Designing a minibinder against a putative pterin-4-alpha-carbinolamine dehydratase

The target is a putative pterin-4-alpha-carbinolamine dehydratase from Microvirga: MTVTTLVTKTCTPCQGGIPPLTSDEVAALQKQIPDWSIQDEARRIERTYTFRNFAEAFAFVRKVAELAESEGHHPDVSFGWGYATVSLQTKKIQGLHENDFIMAAKIDDLADNISLGP

The starting binder has 81 residues: QSFFDVVFDALRPTADFPRAHVRITFDDEPEPDGHHLRRVVRIIIIAPVPGAGPHRRRITLIEIIVDHRGRVRVFKRVFIQ

Structure prediction before any mutation:
Amino acid sequence: MTVTTLVTKTCTPCQGGIPPLTSDEVAALQKQIPDWSIQDEARRIERTYTFRNFAEAFAFVRKVAELAESEGHHPDVSFGWGYATVSLQTKKIQGLHENDFIMAAKIDDLADNISLGP
Amino acid sequence: QSFFDVVFDALRPTADFPRAHVRITFDDEPEPDGHHLRRVVRIIIIAPVPGAGPHRRRITLIEIIVDHRGRVRVFKRVFIQ
């Protein structure tokens, strides 16, 4: 079995009526995004990122939104001074899809690039 | 044009940014015709009111609806609690 790195994949349209990923499949994929927590009986994943201030959190959320538009898959986001919480699920199947994990990996990559200095 | 601009415009009012809390949710909902989905973006912004004391807050509720044809409708409500 070949495990393709999530961050290199592209989200694909998800048809309604397919079953969500099973808890075992979720646990396996979560190993590539270990800082994300599994929530709601494996129907949702989330991560909170920390920043120095509101401006950095806002800039991060802006980049997340741009990624979501380009990938066609949108997280729910909460943010304020010093934090941003990103929540991923595929609401049309009431659970998780590989797209959620692809997005999580790419959002982790965005966060790493924002924290890099010169 | 983009929903980024709607969010930024809602956050621009003076003195709100450092203590604002924002939540953005994305849902796909059936259109009234029953044959298509529309995207609904809901934004809640909670910010203090400058000089009004610690318990007064401005709450901004924004709903952005994008139908299957790409047409955008924006609904906004603001209140002070």

All structures and binding effects here come from computation, not measurement.

Does aspartate in place of Thr25, with leucine in place of Phe26, damage the interface? On the binder's first strand, Thr25 touches target Asp76, while Phe26 rests against target His74 and makes backbone hydrogen bonds to Asp76 and Lys91.

Result: Yes, predicted binding suffers, and the start remains the current lead. The Lys91 bond is lost, and Asp25 brings a negative charge close to target Asp76. Repulsion is plausible, but either substitution could be responsible.

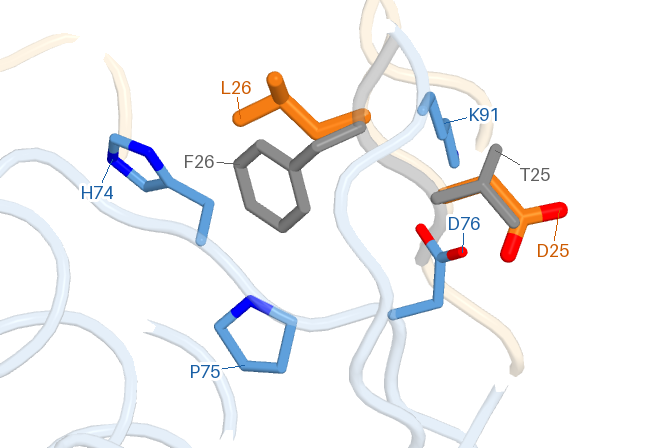
Aspartate and leucine in place of Thr25 and Phe26 near target His74, Pro75, Asp76 and Lys91, with old side chains gray, new ones orange and target residues blue. Dashes in these pictures mark polar contacts in a single prediction; the text counts only contacts that most of the models share.

Should you prioritize phenylalanine in place of Leu11, with proline in place of Arg23? Leu11, on the binder's first helix, contacts target Phe58; Arg23, on the first strand, only grazes target Val77 and Ser78.

Result: No, deprioritize it; predicted binding falls. Phe11 reaches target Phe79 as well as Phe58, and Pro23 remains marginal, so the contacts do not explain the loss. Proline may strain the strand, or the ring may crowd the interface.

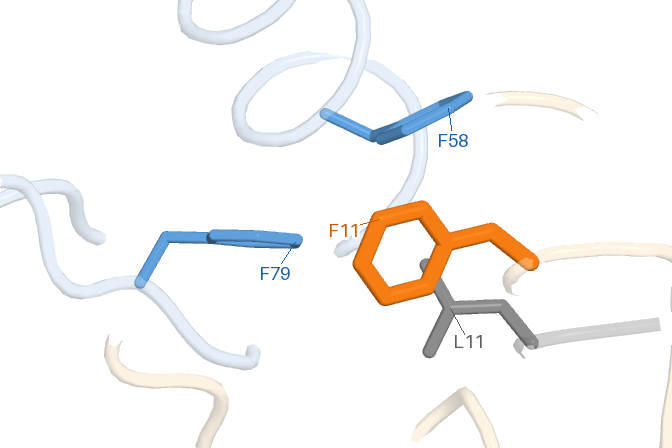
Phenylalanine in place of Leu11, beside target Phe58 and Phe79.

Claim: valine in place of Phe4, a first-helix residue touching target Ala65, improves the binder. Agree or disagree?

Result: Agree, it is predicted to bind far better and becomes the current lead. Val4 meets Ala65, Glu66 and Glu69 on a target helix, and binder Phe8 gains contact with target Val61 and Ala65. Removing the bulky ring probably lets the helices settle together.

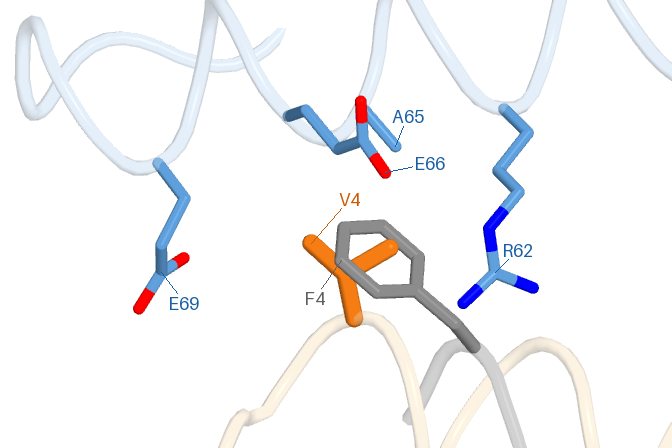
Valine in place of Phe4, beside target Arg62, Ala65, Glu66 and Glu69.

Does histidine in place of Ile24 make a better or a worse binder? This first-strand residue shares a backbone hydrogen bond with target Val77.

Result: A far worse binder, by prediction. His24 keeps the bond and even adds contact with Val77. A polar ring may be costly to bury in these hydrophobic surroundings.

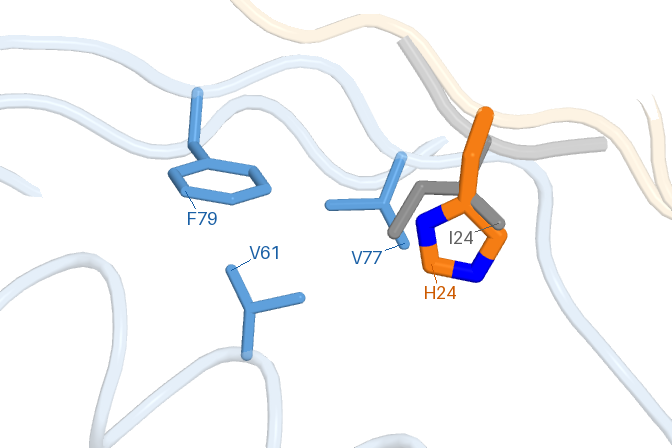
Histidine in place of Ile24, beside target Val61, Val77 and Phe79.

What is the net effect of arginine in place of Phe8? This first-helix ring lies against target Phe58, Val61, Arg62 and Ala65.

Result: A net loss in predicted binding. Arg8 retains only Phe58, and neighboring contacts shift, with binder Val4 leaving target Ala65 and Glu66 for Phe58. A charged side chain probably suits this largely nonpolar patch poorly.

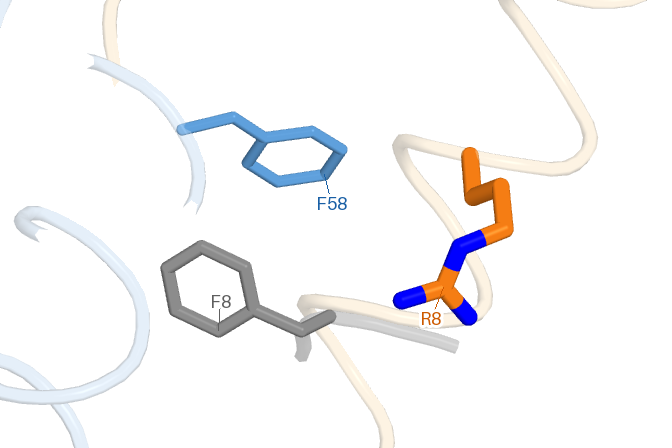
Arginine in place of Phe8 near target Phe58, with the old binder overlaid on the new pose.

Your budget covers only improvements: does glutamate in place of Val4, with methionine in place of His21, qualify? Val4 touches target Ala65, Glu66 and Glu69; first-strand His21 leans on target Tyr83 and hydrogen-bonds to it.

Result: It doesn't; predicted binding drops sharply. Glu4 contacts target Arg62 instead, Met21 loses the hydrogen bond, and binder Phe8 loses target Val61 and Ala65. The target's glutamates may repel Glu4, though the two substitutions cannot be separated here.

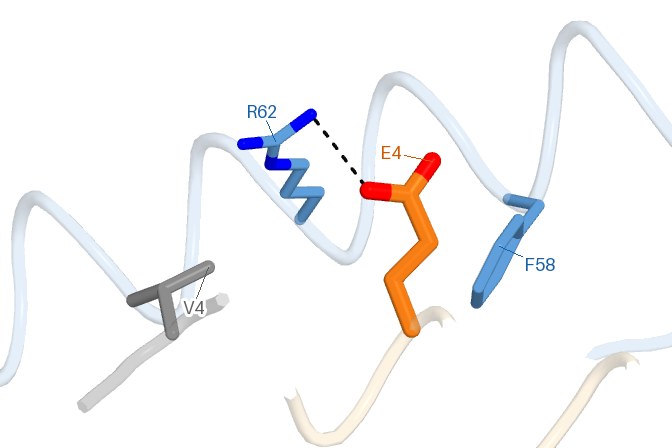
Glutamate in place of Val4 near target Phe58 and Arg62, with the old binder overlaid on the new pose.

Is the interface harmed by asparagine in place of Ile24, with isoleucine in place of Thr25? Ile24 pairs with the backbone of target Val77, and Thr25 touches target Asp76.

Result: Yes, predicted binding suffers greatly. The backbone bond survives, but Ile25 scarcely reaches Asp76, and binder His21 no longer rests against target Tyr83. As with histidine, polarity at position 24 is a suspect, although Ile25 may contribute.

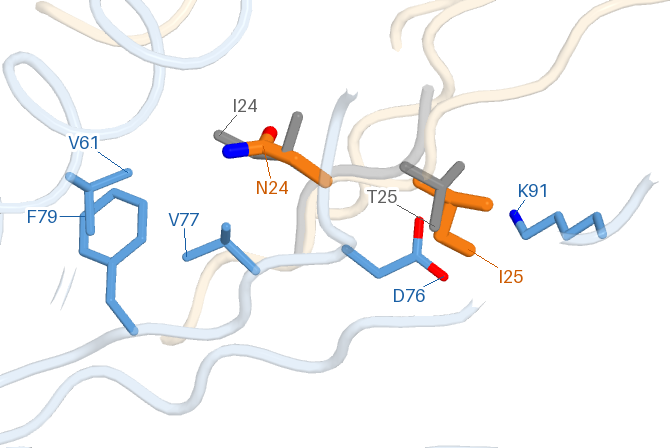
Asparagine and isoleucine in place of Ile24 and Thr25, beside target Val61, Asp76, Val77, Phe79 and Lys91.

Does valine in place of Phe3 deserve priority? In the current lead, this first-helix residue contacts target Glu69.

Result: Not particularly; predicted binding is about unchanged. Val3 only brushes Glu69, while binder Thr14 gains contact with target Phe54. The ring at position 3 seems dispensable.

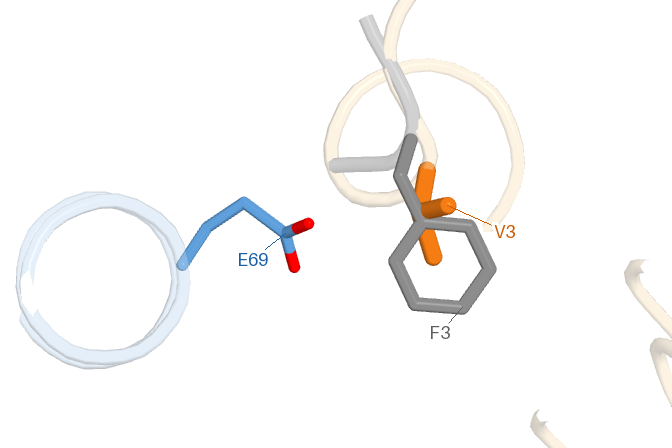
Valine in place of Phe3, beside target Glu69.

Claim: leucine in place of Val4, which touches target Ala65, Glu66 and Glu69, beats the current lead. Agree or disagree?

Result: Disagree; computed binding is about equal, so valine stays. Leu4 keeps the same partners, and binder Thr14 gains target Phe54. Either medium-sized aliphatic side chain appears to fit.

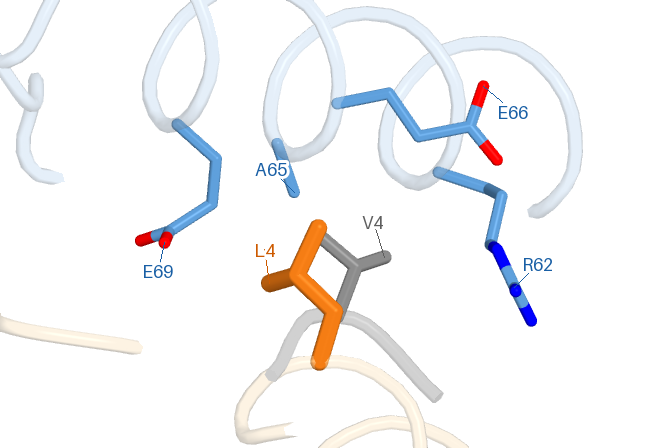
Leucine in place of Val4, beside target Arg62, Ala65, Glu66 and Glu69.

Is the binder better or worse with alanine in place of Val4 and tyrosine in place of Phe17? Val4 sits against target Ala65, Glu66 and Glu69; Phe17, in a binder loop, touches target Phe54.

Result: A worse binder is predicted. Both new residues make only glancing contact, and binder Phe8 loses target Val61 and Ala65. Alanine may be too small to seat the helix, but tyrosine could share the blame.

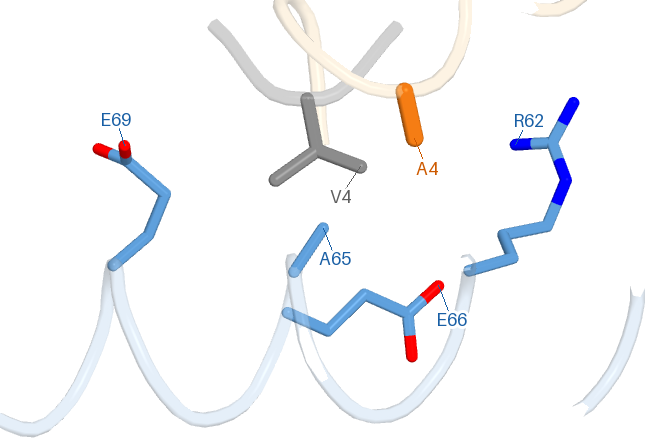
Alanine in place of Val4, beside target Arg62, Ala65, Glu66 and Glu69.

What net effect comes from valine in place of Phe17, the loop residue against target Phe54?

Result: Essentially none on predicted binding. Val17 hardly reaches Phe54, but binder Thr14 now touches it, perhaps compensating.

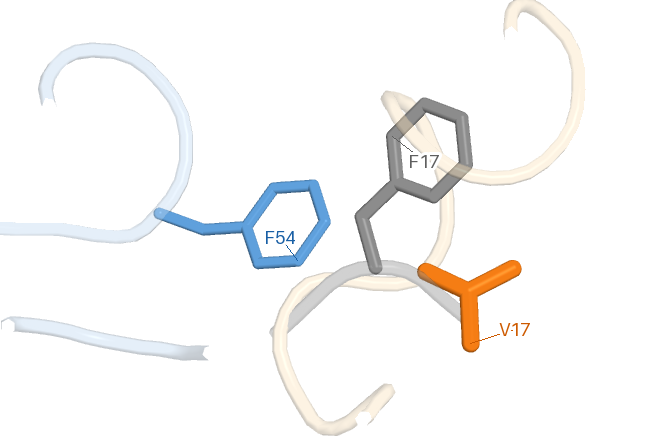
Valine in place of Phe17, beside target Phe54.

If only improvements get made, does leucine in place of Phe3, with threonine in place of Val72, qualify? Phe3 touches target Glu69; Val72, on the binder's fourth strand, has no lasting target contact.

Result: It qualifies; predicted binding goes up, and this variant becomes the current lead. Leu3 still touches Glu69 and Thr72 stays off the interface, so the contacts neither explain the gain nor assign the credit.

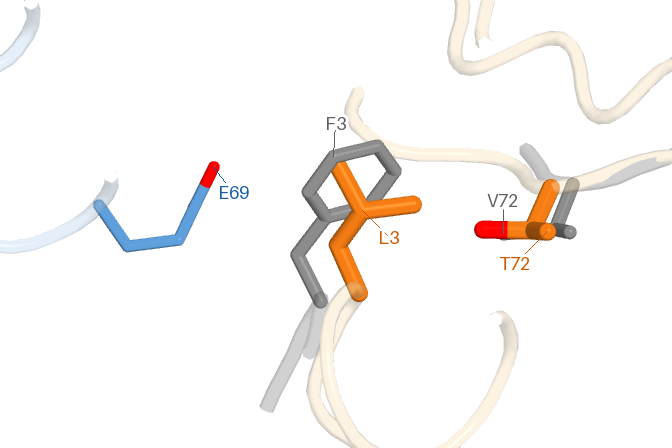
Leucine and threonine in place of Phe3 and Val72, with target Glu69 shown.

Does leucine in place of Ala15 damage the interface? This first-helix alanine makes no consistent contact with the target.

Result: No, it is expected to benefit binding, and it joins the current lead. Leu15 reaches target Phe54, Ala55 and Phe58, and binder Pro18 gains contact with Phe54. The longer side chain probably covers hydrophobic surface that alanine cannot reach.

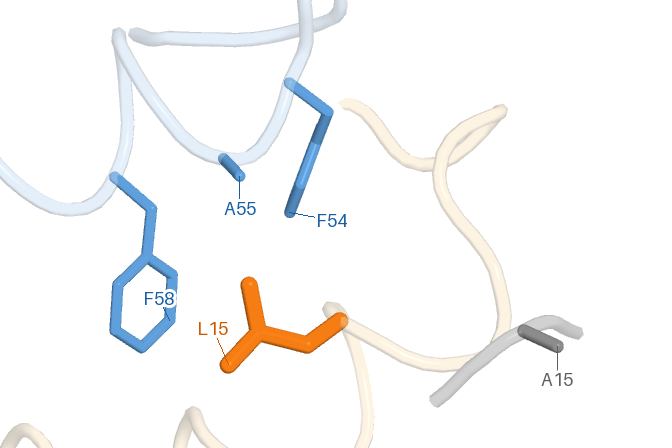
Leucine in place of Ala15 near target Phe54, Ala55 and Phe58, with the old binder overlaid on the new pose.

Should you prioritize asparagine in place of Arg39? From the binder's second strand, Arg39 forms a salt bridge with target Glu69 and a hydrogen bond with target His74.

Result: No particular reason to; predicted binding holds about level. Asn39 loses both interactions, suggesting they add little, perhaps because water competes for these polar groups.

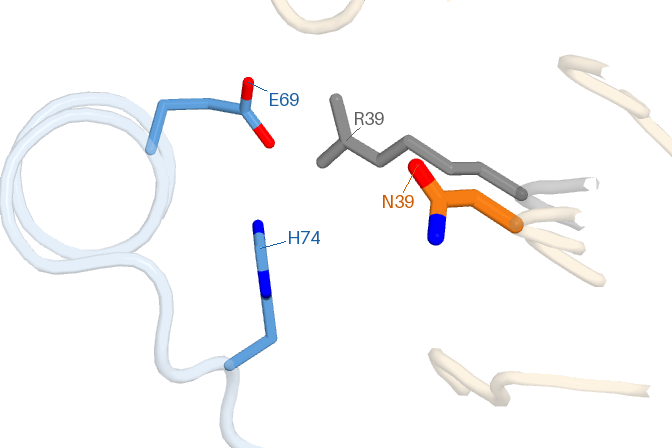
Asparagine in place of Arg39, with target Glu69 and His74.

Claim: tyrosine in place of His21, which touches and hydrogen-bonds to target Tyr83, makes a better binder. Agree or disagree?

Result: Disagree; modelled binding is about equal. Tyr21 trades Tyr83 for target Ser78. Binder Ala20 and Arg23 gain target Phe54 and Ser78 respectively, while binder Leu11 loses target Phe79, so the changes may cancel.

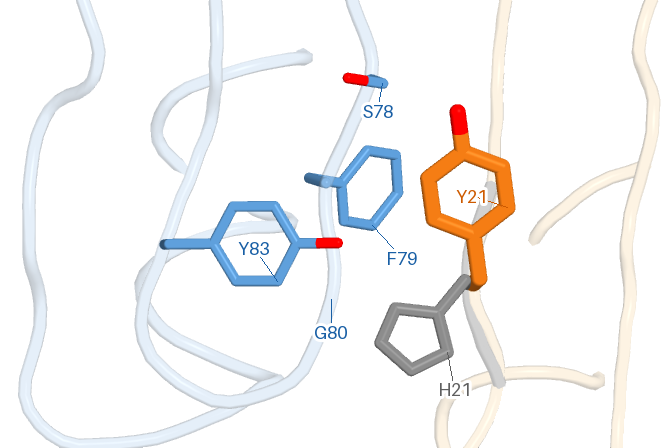
Tyrosine in place of His21, beside target Ser78, Phe79, Gly80 and Tyr83.

Does valine in place of Asp28, a first-strand residue without stable target contact, give a better or a worse binder?

Result: Neither; predicted binding stays comparable. Val28 also stays clear of the target, which probably explains the indifference.

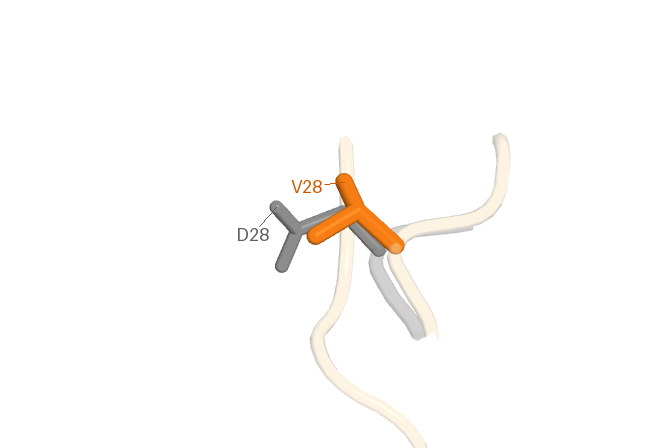
Valine in place of Asp28, with no target residue near enough to draw.

The best design overall carries Leu3, Val4, Leu15 and Thr72. It is predicted to bind far better than the start, with a confidently modelled interface.

Its sequence is: QSLVDVVFDALRPTLDFPRAHVRITFDDEPEPDGHHLRRVVRIIIIAPVPGAGPHRRRITLIEIIVDHRGRTRVFKRVFIQ

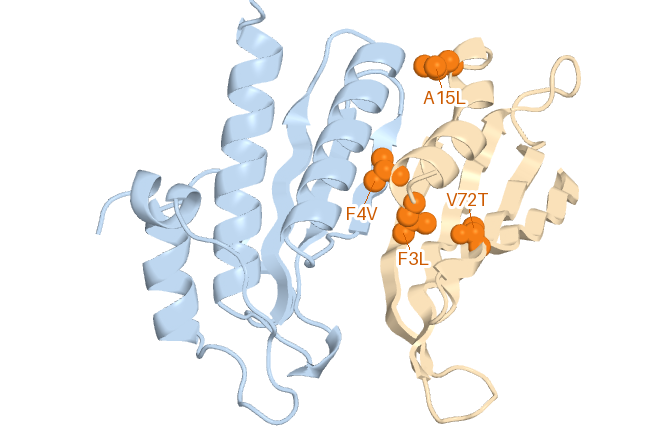
The final complex, with the target pale blue, the binder pale orange and side chains that differ from the start as orange spheres.

Against this target, the predictions favor a binder helix with a hydrophobic face: valine or leucine at position 4 against target Ala65, Glu66 and Glu69, phenylalanine at 8 against Phe58 and Val61, and leucines at 11 and 15 around Phe58. Alongside it, binder Val22 and Ile24 pair with the backbone of target Phe79 and Val77, and position 24 appears to need a nonpolar side chain. Binder positions 3, 17, 21, 28 and 39 each tolerate a replacement.

The predictions disfavor phenylalanine at binder position 4, arginine at 8 and histidine at 24. On weaker evidence from paired substitutions, they also discourage alanine or glutamate at 4, proline at 23, asparagine at 24 and a negative charge facing target Asp76.